# Design review: a minibinder for 6-carboxy-5,6,7,8-tetrahydropterin synthase

The target is 6-carboxy-5,6,7,8-tetrahydropterin synthase, an enzyme of queuosine biosynthesis.

Target sequence: MVPSSMTAPTAPRRDDSRGGRLDLTRPDIGFSAAHFSMIEGKSERLHGHNYRVALRAWGRVGEDGTLVDFGALKNALRAECAELDERVLLPGTSDTVTVRVDGDAVEAREATRRYVFPRDDVRILPIANTTCECLAAHLLARTRARLAELPVRLEVTVEELPGQSATMGE

Starting binder, 75 residues: MARVLSVTSEELSEKRVKLTLTKDNGKKAELEVAKRVSKLFESTTNFYSDLGLTAKEIVAELEKAFVVKPVKEDN

Co-folded model of the target and the binder:
């Protein structure tokens, strides 16, 4: 219902009440991995986390009362977490860590440390640093790739420790 | 053990893109992806190529990460 000319408000859009968000925050979604971050030119020691990963999706609730299938979101997120699980994560686009694939081994080198791992133990990621924010951005991009045509906006949260997380969104 | 020399794209529709991976053995792999993620597909392909993965390894990684439809593939 459009108000009178004395009040120039925009009429509410018919579908605004149908906008919504799904939260996929199950505590069993995540991955365990080893990594080190580069902070101000210095590397951390190699260590690991049990990461938790959450996904949020915004979209329109359809006429049947559904926004998107939770199963599709869950399957995509679990698949990407599985790619990182039980791996050493290395920053493949870093300016300070050199990552080289050499047959069945991967070498990671920075100013004071050199590591060599079996190739299958490593996941080399197209990120500059293995920080929570870079991992969240990576998982966001990969989850979007799996859900390429899904008509939702996505957001990923990566938690490395309880209360320490980063969130990246579209 | 062919390597990818280049990735090129051609729009098929408002929402679909054909990407062509040209290999150093003269053969091509053609994949159809959603336009929304075509830039990520290209950058991911180039990333793996720069790491030294073979064309077969790259295609395997892309098929795990993207919803692709093979358009045409000659090995």
């Amino acid at each position: 219902m459009v108000p009178s000319s004395m009040t120039a408000p925009t009429a509410p859009r018919r579908d605004d009440s149908r906008g919504g968000r799904l939260d996929l925050t199950r505590p069993d979604i995540g991955f365990s991995a080893a990594h080190f971050s580069m902070i101000e030119g210095k590397s951390e020691r190699l260590h690991g986390h049990n990461y938790r990963v959450a996904l949020r999706a915004w979209g329109r609730v359809g006429e049947d009362g559904t926004l998107v299938d939770f199963g599709a979101l869950k399957n995509a997120l679990r698949a990407e977490c599985a790619e990182l699980d039980e791996r050493v994560l290395l920053p493949g686009t870093s300016d300070t860590v050199t990552v080289r694939v050499d047959g069945d081994a991967v070498e990671a080198r920075e100013a004071t440390r050199r590591y060599v791992f079996p190739r299958d133990d490593v996941r080399i990621l197209p990120i500059a640093n293995t920080t929570c924010e870079c991992l969240a951005a990576h998982l966001l991009a990969r989850t979007r790739a799996r859900l390429a045509e899904l008509p939702v906006r996505l957001e990923v949260t990566v938690e490395e420790l309880p209360g320490q997380s980063a969130t990246m969104g579209e | 053990m062919a390597r990818v020399l280049s990735v090129t794209s051609e729009e098929l529709s408002e929402k679909r893109v054909k990407l062509t991976l040209t290999k150093d053995n003269g053969k091509k792999a053609e994949l159809e992806v959603a336009k929304r993620v075509s830039k990520l597909f290209e950058s991911t392909t180039n990333f793996y190529s720069d790491l030294g993965l073979t064309a077969k390894e790259i295609v395997a990684e892309l098929e795990k990460a993207f919803v692709v439809k093979p358009v045409k593939e000659d090995n």

The site spans a target helix bearing A141 to R146, the loop that follows it, and a largely nonpolar patch around I124. Every structure and outcome here is computed, and none is measured. Each trial alters the working design, meaning the best so far, and is compared with it.

Trial 1. Predicted affinity after N46E/L51I/V67P/P70D stands far below that of the starting design. Binder L51, in the first helix, had rested against target I124, and binder loop residue V67 against target R146. The other two positions had no steady contact. The variant has no reliable pose, so the cause is unresolved.

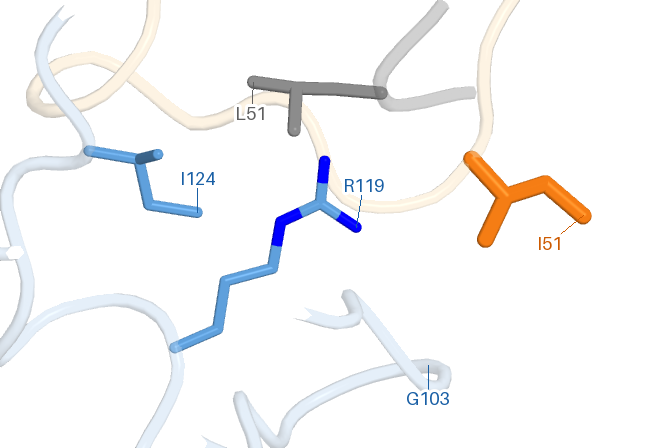
L51I overlaid on the earlier pose near target G103, R119 and I124, with the old side chain gray, the new one orange and target residues blue. Here and below, any dashes link polar atoms that lie close in one sampled model; the text goes by what most predictions agree on, which may be fewer bonds.

Trial 2. After L51W/E57A, the binder is predicted to hold the target far more loosely than the working design does. No dependable pose emerges. Tryptophan may be too bulky beside target I124, but alanine also removes a salt bridge from the binder's second helix to target R119, and either could be responsible.

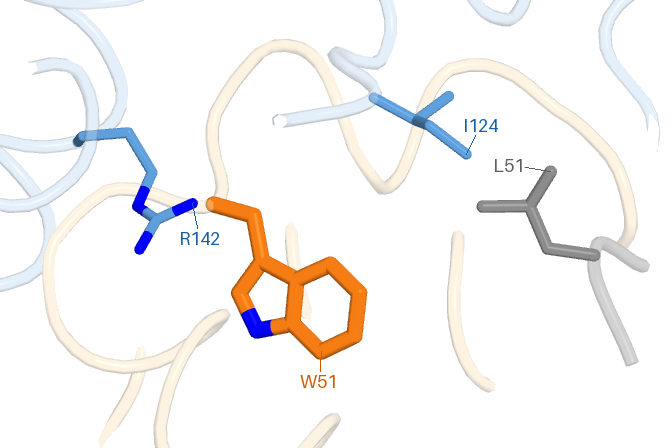
L51W overlaid on the earlier pose, with target I124 and R142.

Trial 3. For L40F/E57K, the computed result is a large loss of binding. The model cannot place this variant with confidence. Binder L40, in the first helix, had sat against target A141, where a ring may not fit. Lysine also puts a positive charge where glutamate paired with target R119.

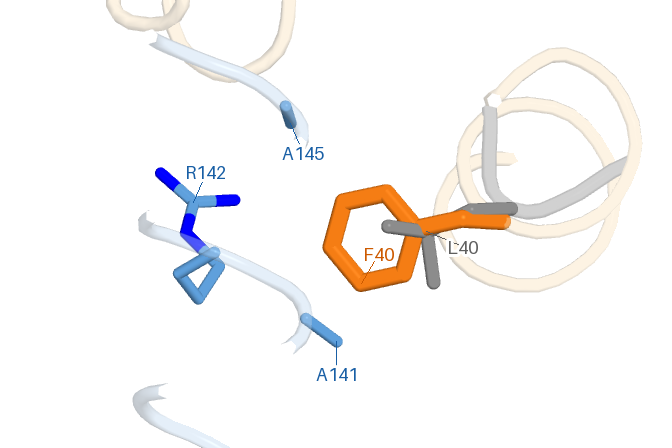
L40F with target A141, R142 and A145.

Trial 4. Modelled affinity after L5K/A65G stands above that of the working design. Binder position 5, on the first strand, has no steady contact before or after. In the binder's second helix, A65 had leaned on target R142, whereas G65 hydrogen-bonds to it through the backbone. Losing the methyl group may allow a closer approach, though its effect is not isolated. Both changes are carried forward.

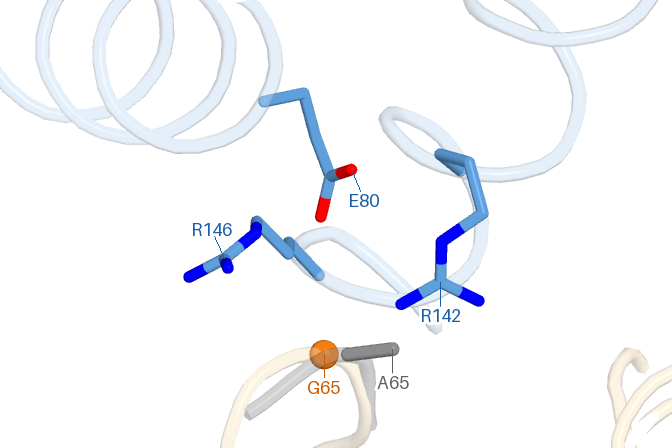
A65G with target E80, R142 and R146.

Trial 5. After R16Y/E63K, the binder is expected to grip the target far less tightly than the working design does. Tyrosine on the binder's second strand loses R16's salt bridge to target E149, while position 63 stays clear of the target. Binder A34 also leaves target E149, and V37 leaves target R144. Binder R36 gains contact with target A148 but loses its hydrogen bond to the V152 backbone. The salt bridge may help hold this edge in place.

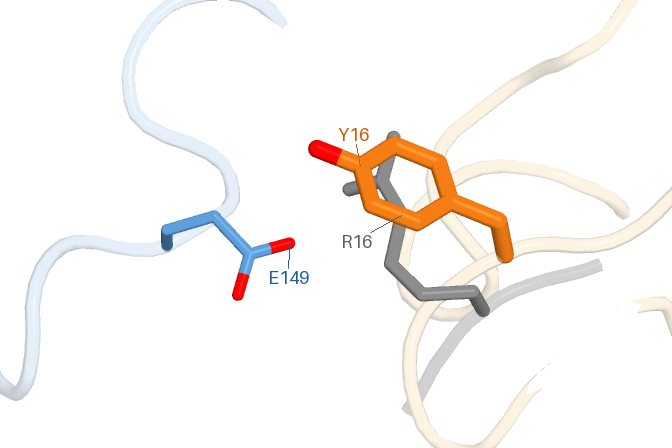
R16Y with target E149.

Trial 6. R16E/A34S/R36N gives a large loss in predicted binding. Binder R16 and A34 had both met target E149, which glutamate would probably repel. Binder R36, in a loop, had lain along target R144 and hydrogen-bonded to the backbone of target A148, L150 and V152, a reach asparagine is unlikely to match. With no trustworthy pose, these explanations remain inferences.

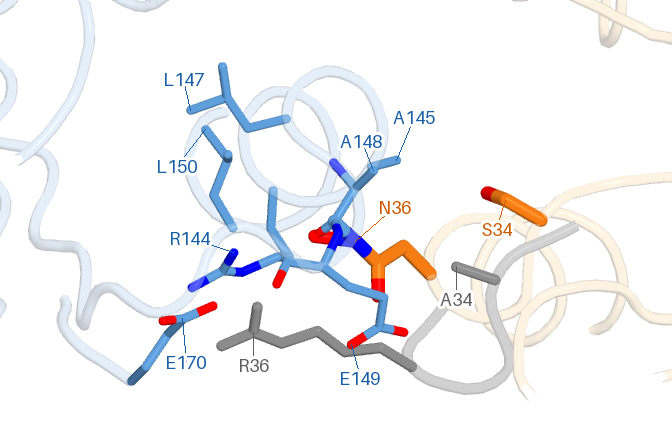
R36N and A34S with target R144, A145, A148, E149, L150 and E170.

Trial 7. Computed affinity after L40Y/L51I/F66L falls far below that of the working design. The binder side chains that met target A141, I124 and A145, respectively, all change shape, and no convincing pose results. A ring at position 40 again accompanies a loss, although removing the ring from loop position 66 could matter as much.

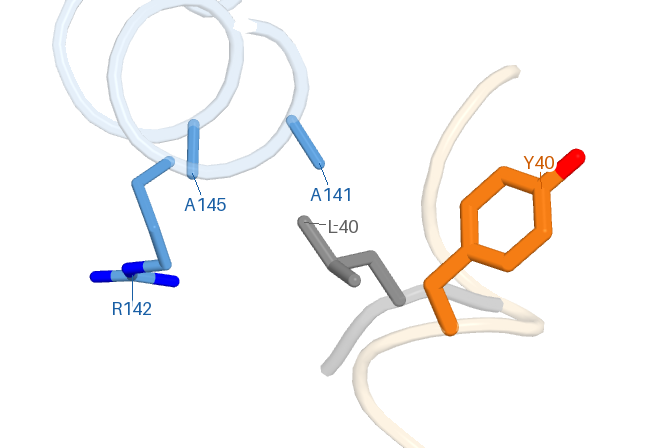
L40Y overlaid on the earlier pose, with target A141, R142 and A145.

Trial 8. After R36M/L51I/K64R/F66W, the predicted hold is far looser than the working design's. The pose is uncertain. Methionine cannot reproduce binder R36's side-chain hydrogen bonds to the target loop. Arginine keeps the charge with which binder K64, in the second helix, paired with target E83, but alters its geometry. Tryptophan adds bulk where the binder meets target A145.

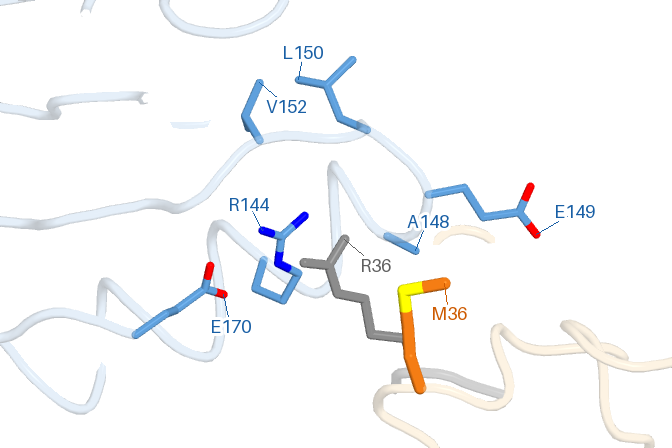
R36M overlaid on the earlier pose, with target R144, A148, E149, L150, V152 and E170.

Trial 9. For V37E/Y48W/L51E/E61R, the modelled result is a large loss of binding. There is no reliable pose to inspect. Charges replace the nonpolar contacts of binder V37 with target R144 and A148, and of binder L51 with target I124. Target R123, which binder Y48 only grazed, also loses its salt bridge with binder E61, although that change removes a like-charge pairing with target E83.

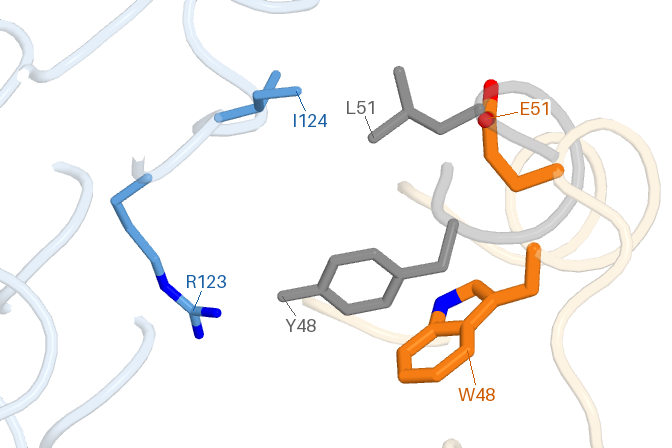
L51E and Y48W overlaid on the earlier pose, with target R123 and I124.

Trial 10. Predicted affinity after E14D/L19V/L51I stands above that of the working design. Binder positions 14, in a loop, and 19, on a strand, make no steady target contact, and isoleucine meets target I124 as leucine did. The contacts do not explain the gain. It does suggest that L51I alone does not account for trials 1, 7 and 8. All three changes are kept.

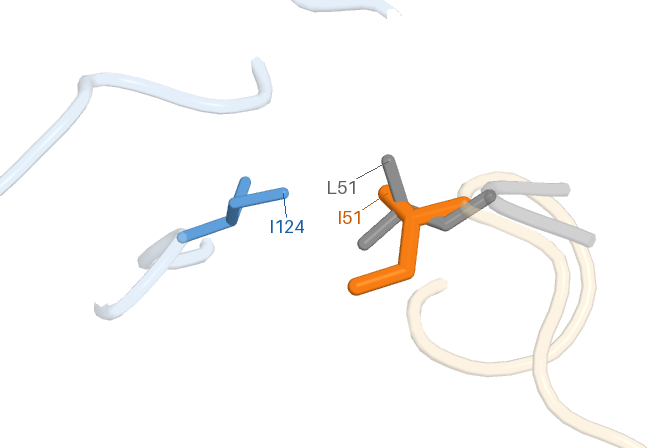
L51I with target I124.

Trial 11. After R36Q/L40Q/G65Q/F66W, the binder is predicted to hold on far more loosely than the working design does. Binder Q36 retains only the hydrogen bond to target A148's backbone, losing R36's links to target R144, L150 and V152 and a salt bridge with E170. Binder K64 loses its backbone bond to target R146. New contacts evidently do not compensate: binder Q40 hydrogen-bonds to the target A141 backbone, Q65 bonds to target R123, and W66 reaches target R142.

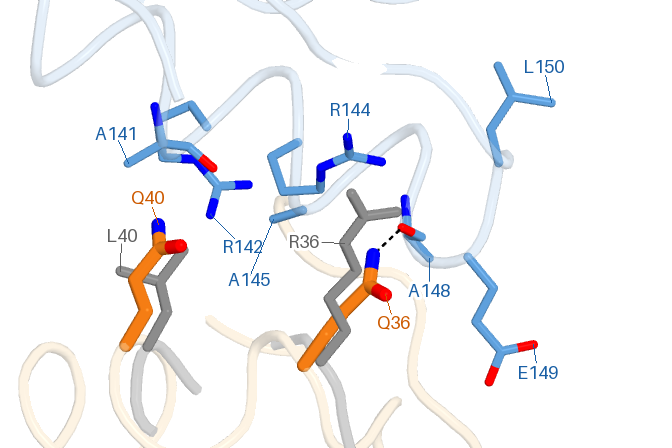
R36Q and L40Q with target A141, R142, R144, A145, A148, E149 and L150.

Trial 12. K23L/L31F/I51F/P70I yields a gain in computed binding. Binder I51 had touched only target I124, while F51 also reaches target G92 and V99. The ring plausibly fills more of this nonpolar patch. The other changes lie on binder strands without steady target contact, but could contribute through the fold. All four enter the working design.

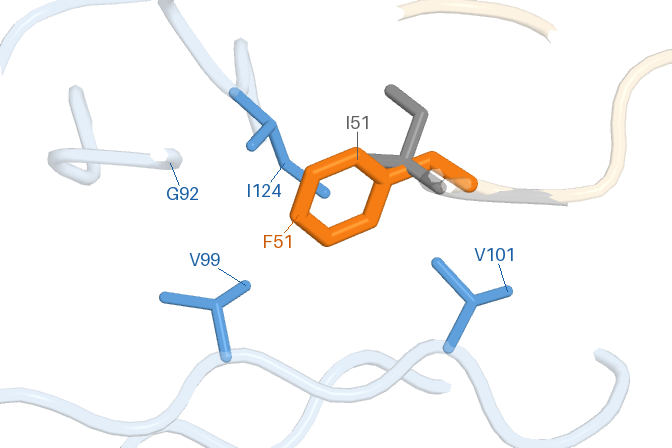
I51F with target G92, V99, V101 and I124.

Trial 13. Expected affinity after R36M/F47I/K64Q stands far below that of the working design. No credible pose is found. Binder F47, in the first helix, had spread across target G92, T93, I124, L125 and P126, a surface isoleucine would struggle to cover. Binder position 64 loses the charge that paired with target E83, and the arginine lying against target R144 is replaced too.

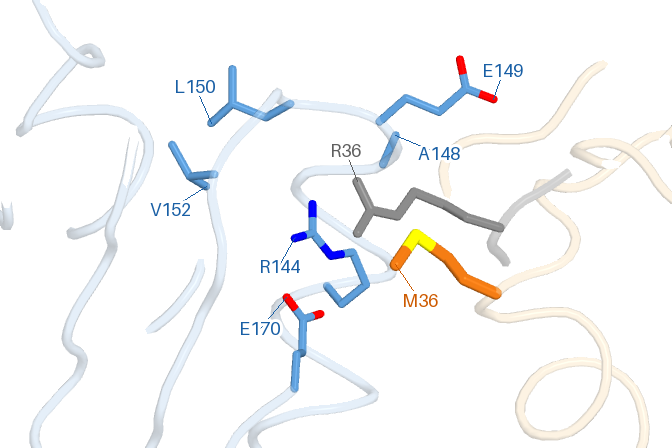
R36M with target R144, A148, E149, L150, V152 and E170.

Trial 14. After R16K/F51V, the modelled hold is looser than the working design's. Despite its positive charge, binder K16 does not keep the salt bridge to target E149, perhaps for lack of reach. Binder V51 only brushes target V101 and I124, giving up the ring's broader contact. Either change could explain the decline.

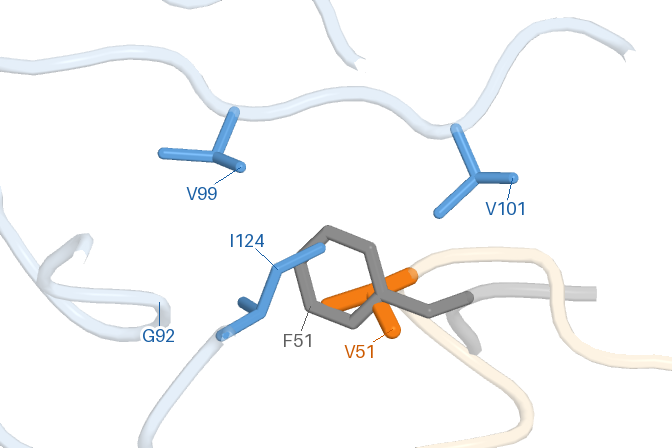
F51V with target G92, V99, V101 and I124.

Trial 15. For R36Y/F66M, the predicted result is a large loss of binding. Binder Y36 trades target R144 for contacts and hydrogen bonds with the A148 and E149 stretch of the loop, while M66 only skims target R142 and A145. Binder V37 shifts from target R144 to A145, and Y48 and F51 gain contacts with target I124 and V101, respectively. However, binder R16 loses target E149 and L40 loses target A141, suggesting a less favorable seating.

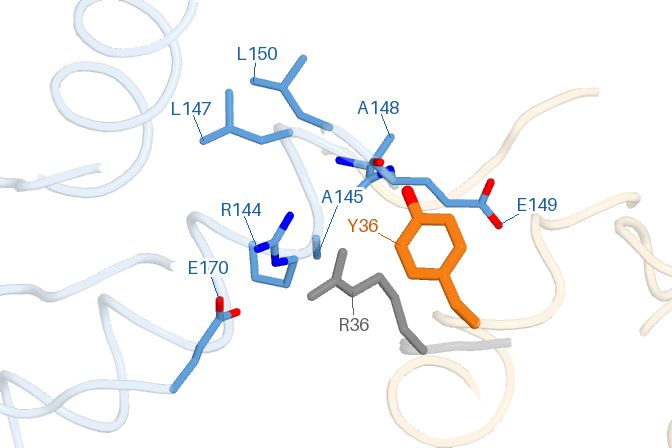
R36Y with target R144, A145, A148, E149, L150 and E170.

Trial 16. Computed affinity after R36T/G65Q stands far below that of the working design. The pose is again unreliable. Threonine is probably too short to lie along target R144 as binder R36 did. Glutamine adds bulk where binder G65 approached target R142, though its backbone bond survived the same change in trial 11.

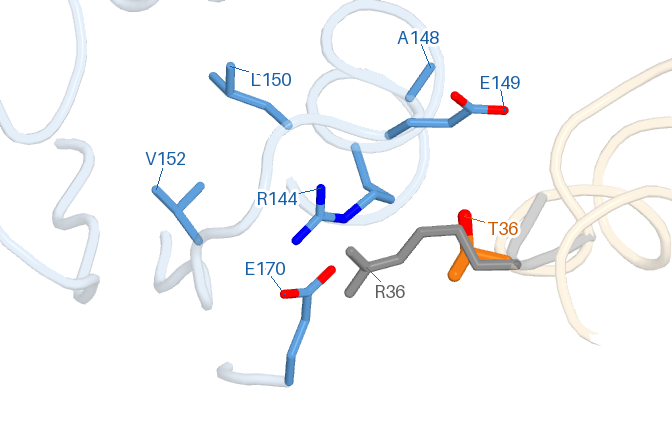
R36T with target R144, A148, E149, L150, V152 and E170.

The best design comes from trial 12 and differs from the start by L5K/E14D/L19V/K23L/L31F/L51F/A65G/P70I. Its interface is modelled with confidence, and its predicted binding is far better than the starting design's.

Final sequence: MARVKSVTSEELSDKRVKVTLTLDNGKKAEFEVAKRVSKLFESTTNFYSDFGLTAKEIVAELEKGFVVKIVKEDN

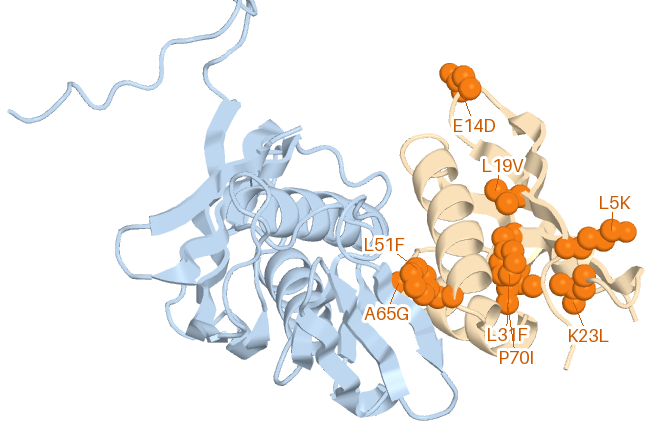
The final complex, with the target pale blue, the binder pale orange and side chains that differ from the start shown as orange spheres.

No change is tested alone, so the advice rests on patterns across trials. The predictions favor phenylalanines at binder positions 47 and 51 over the patch around target G92 and I124. Along the target helix, they favor binder L40 against A141, G65 with its backbone bonded to R142, and F66 against A145. Binder V37 and V67 add nonpolar contacts with target R144 and A148, respectively.

They also favor long, basic side chains on the binder: R16 for target E149, K64 for target E83, and R36 against target R144. Every variant replacing R36 fares far worse in the models, despite that like-charge pairing and although its hydrogen bonds to the target loop are absent from the final design.

On this evidence, the predictions argue against replacing those basic residues or F66, placing a ring at position 40 or glutamine at 65, and using valine, glutamate or tryptophan at 51.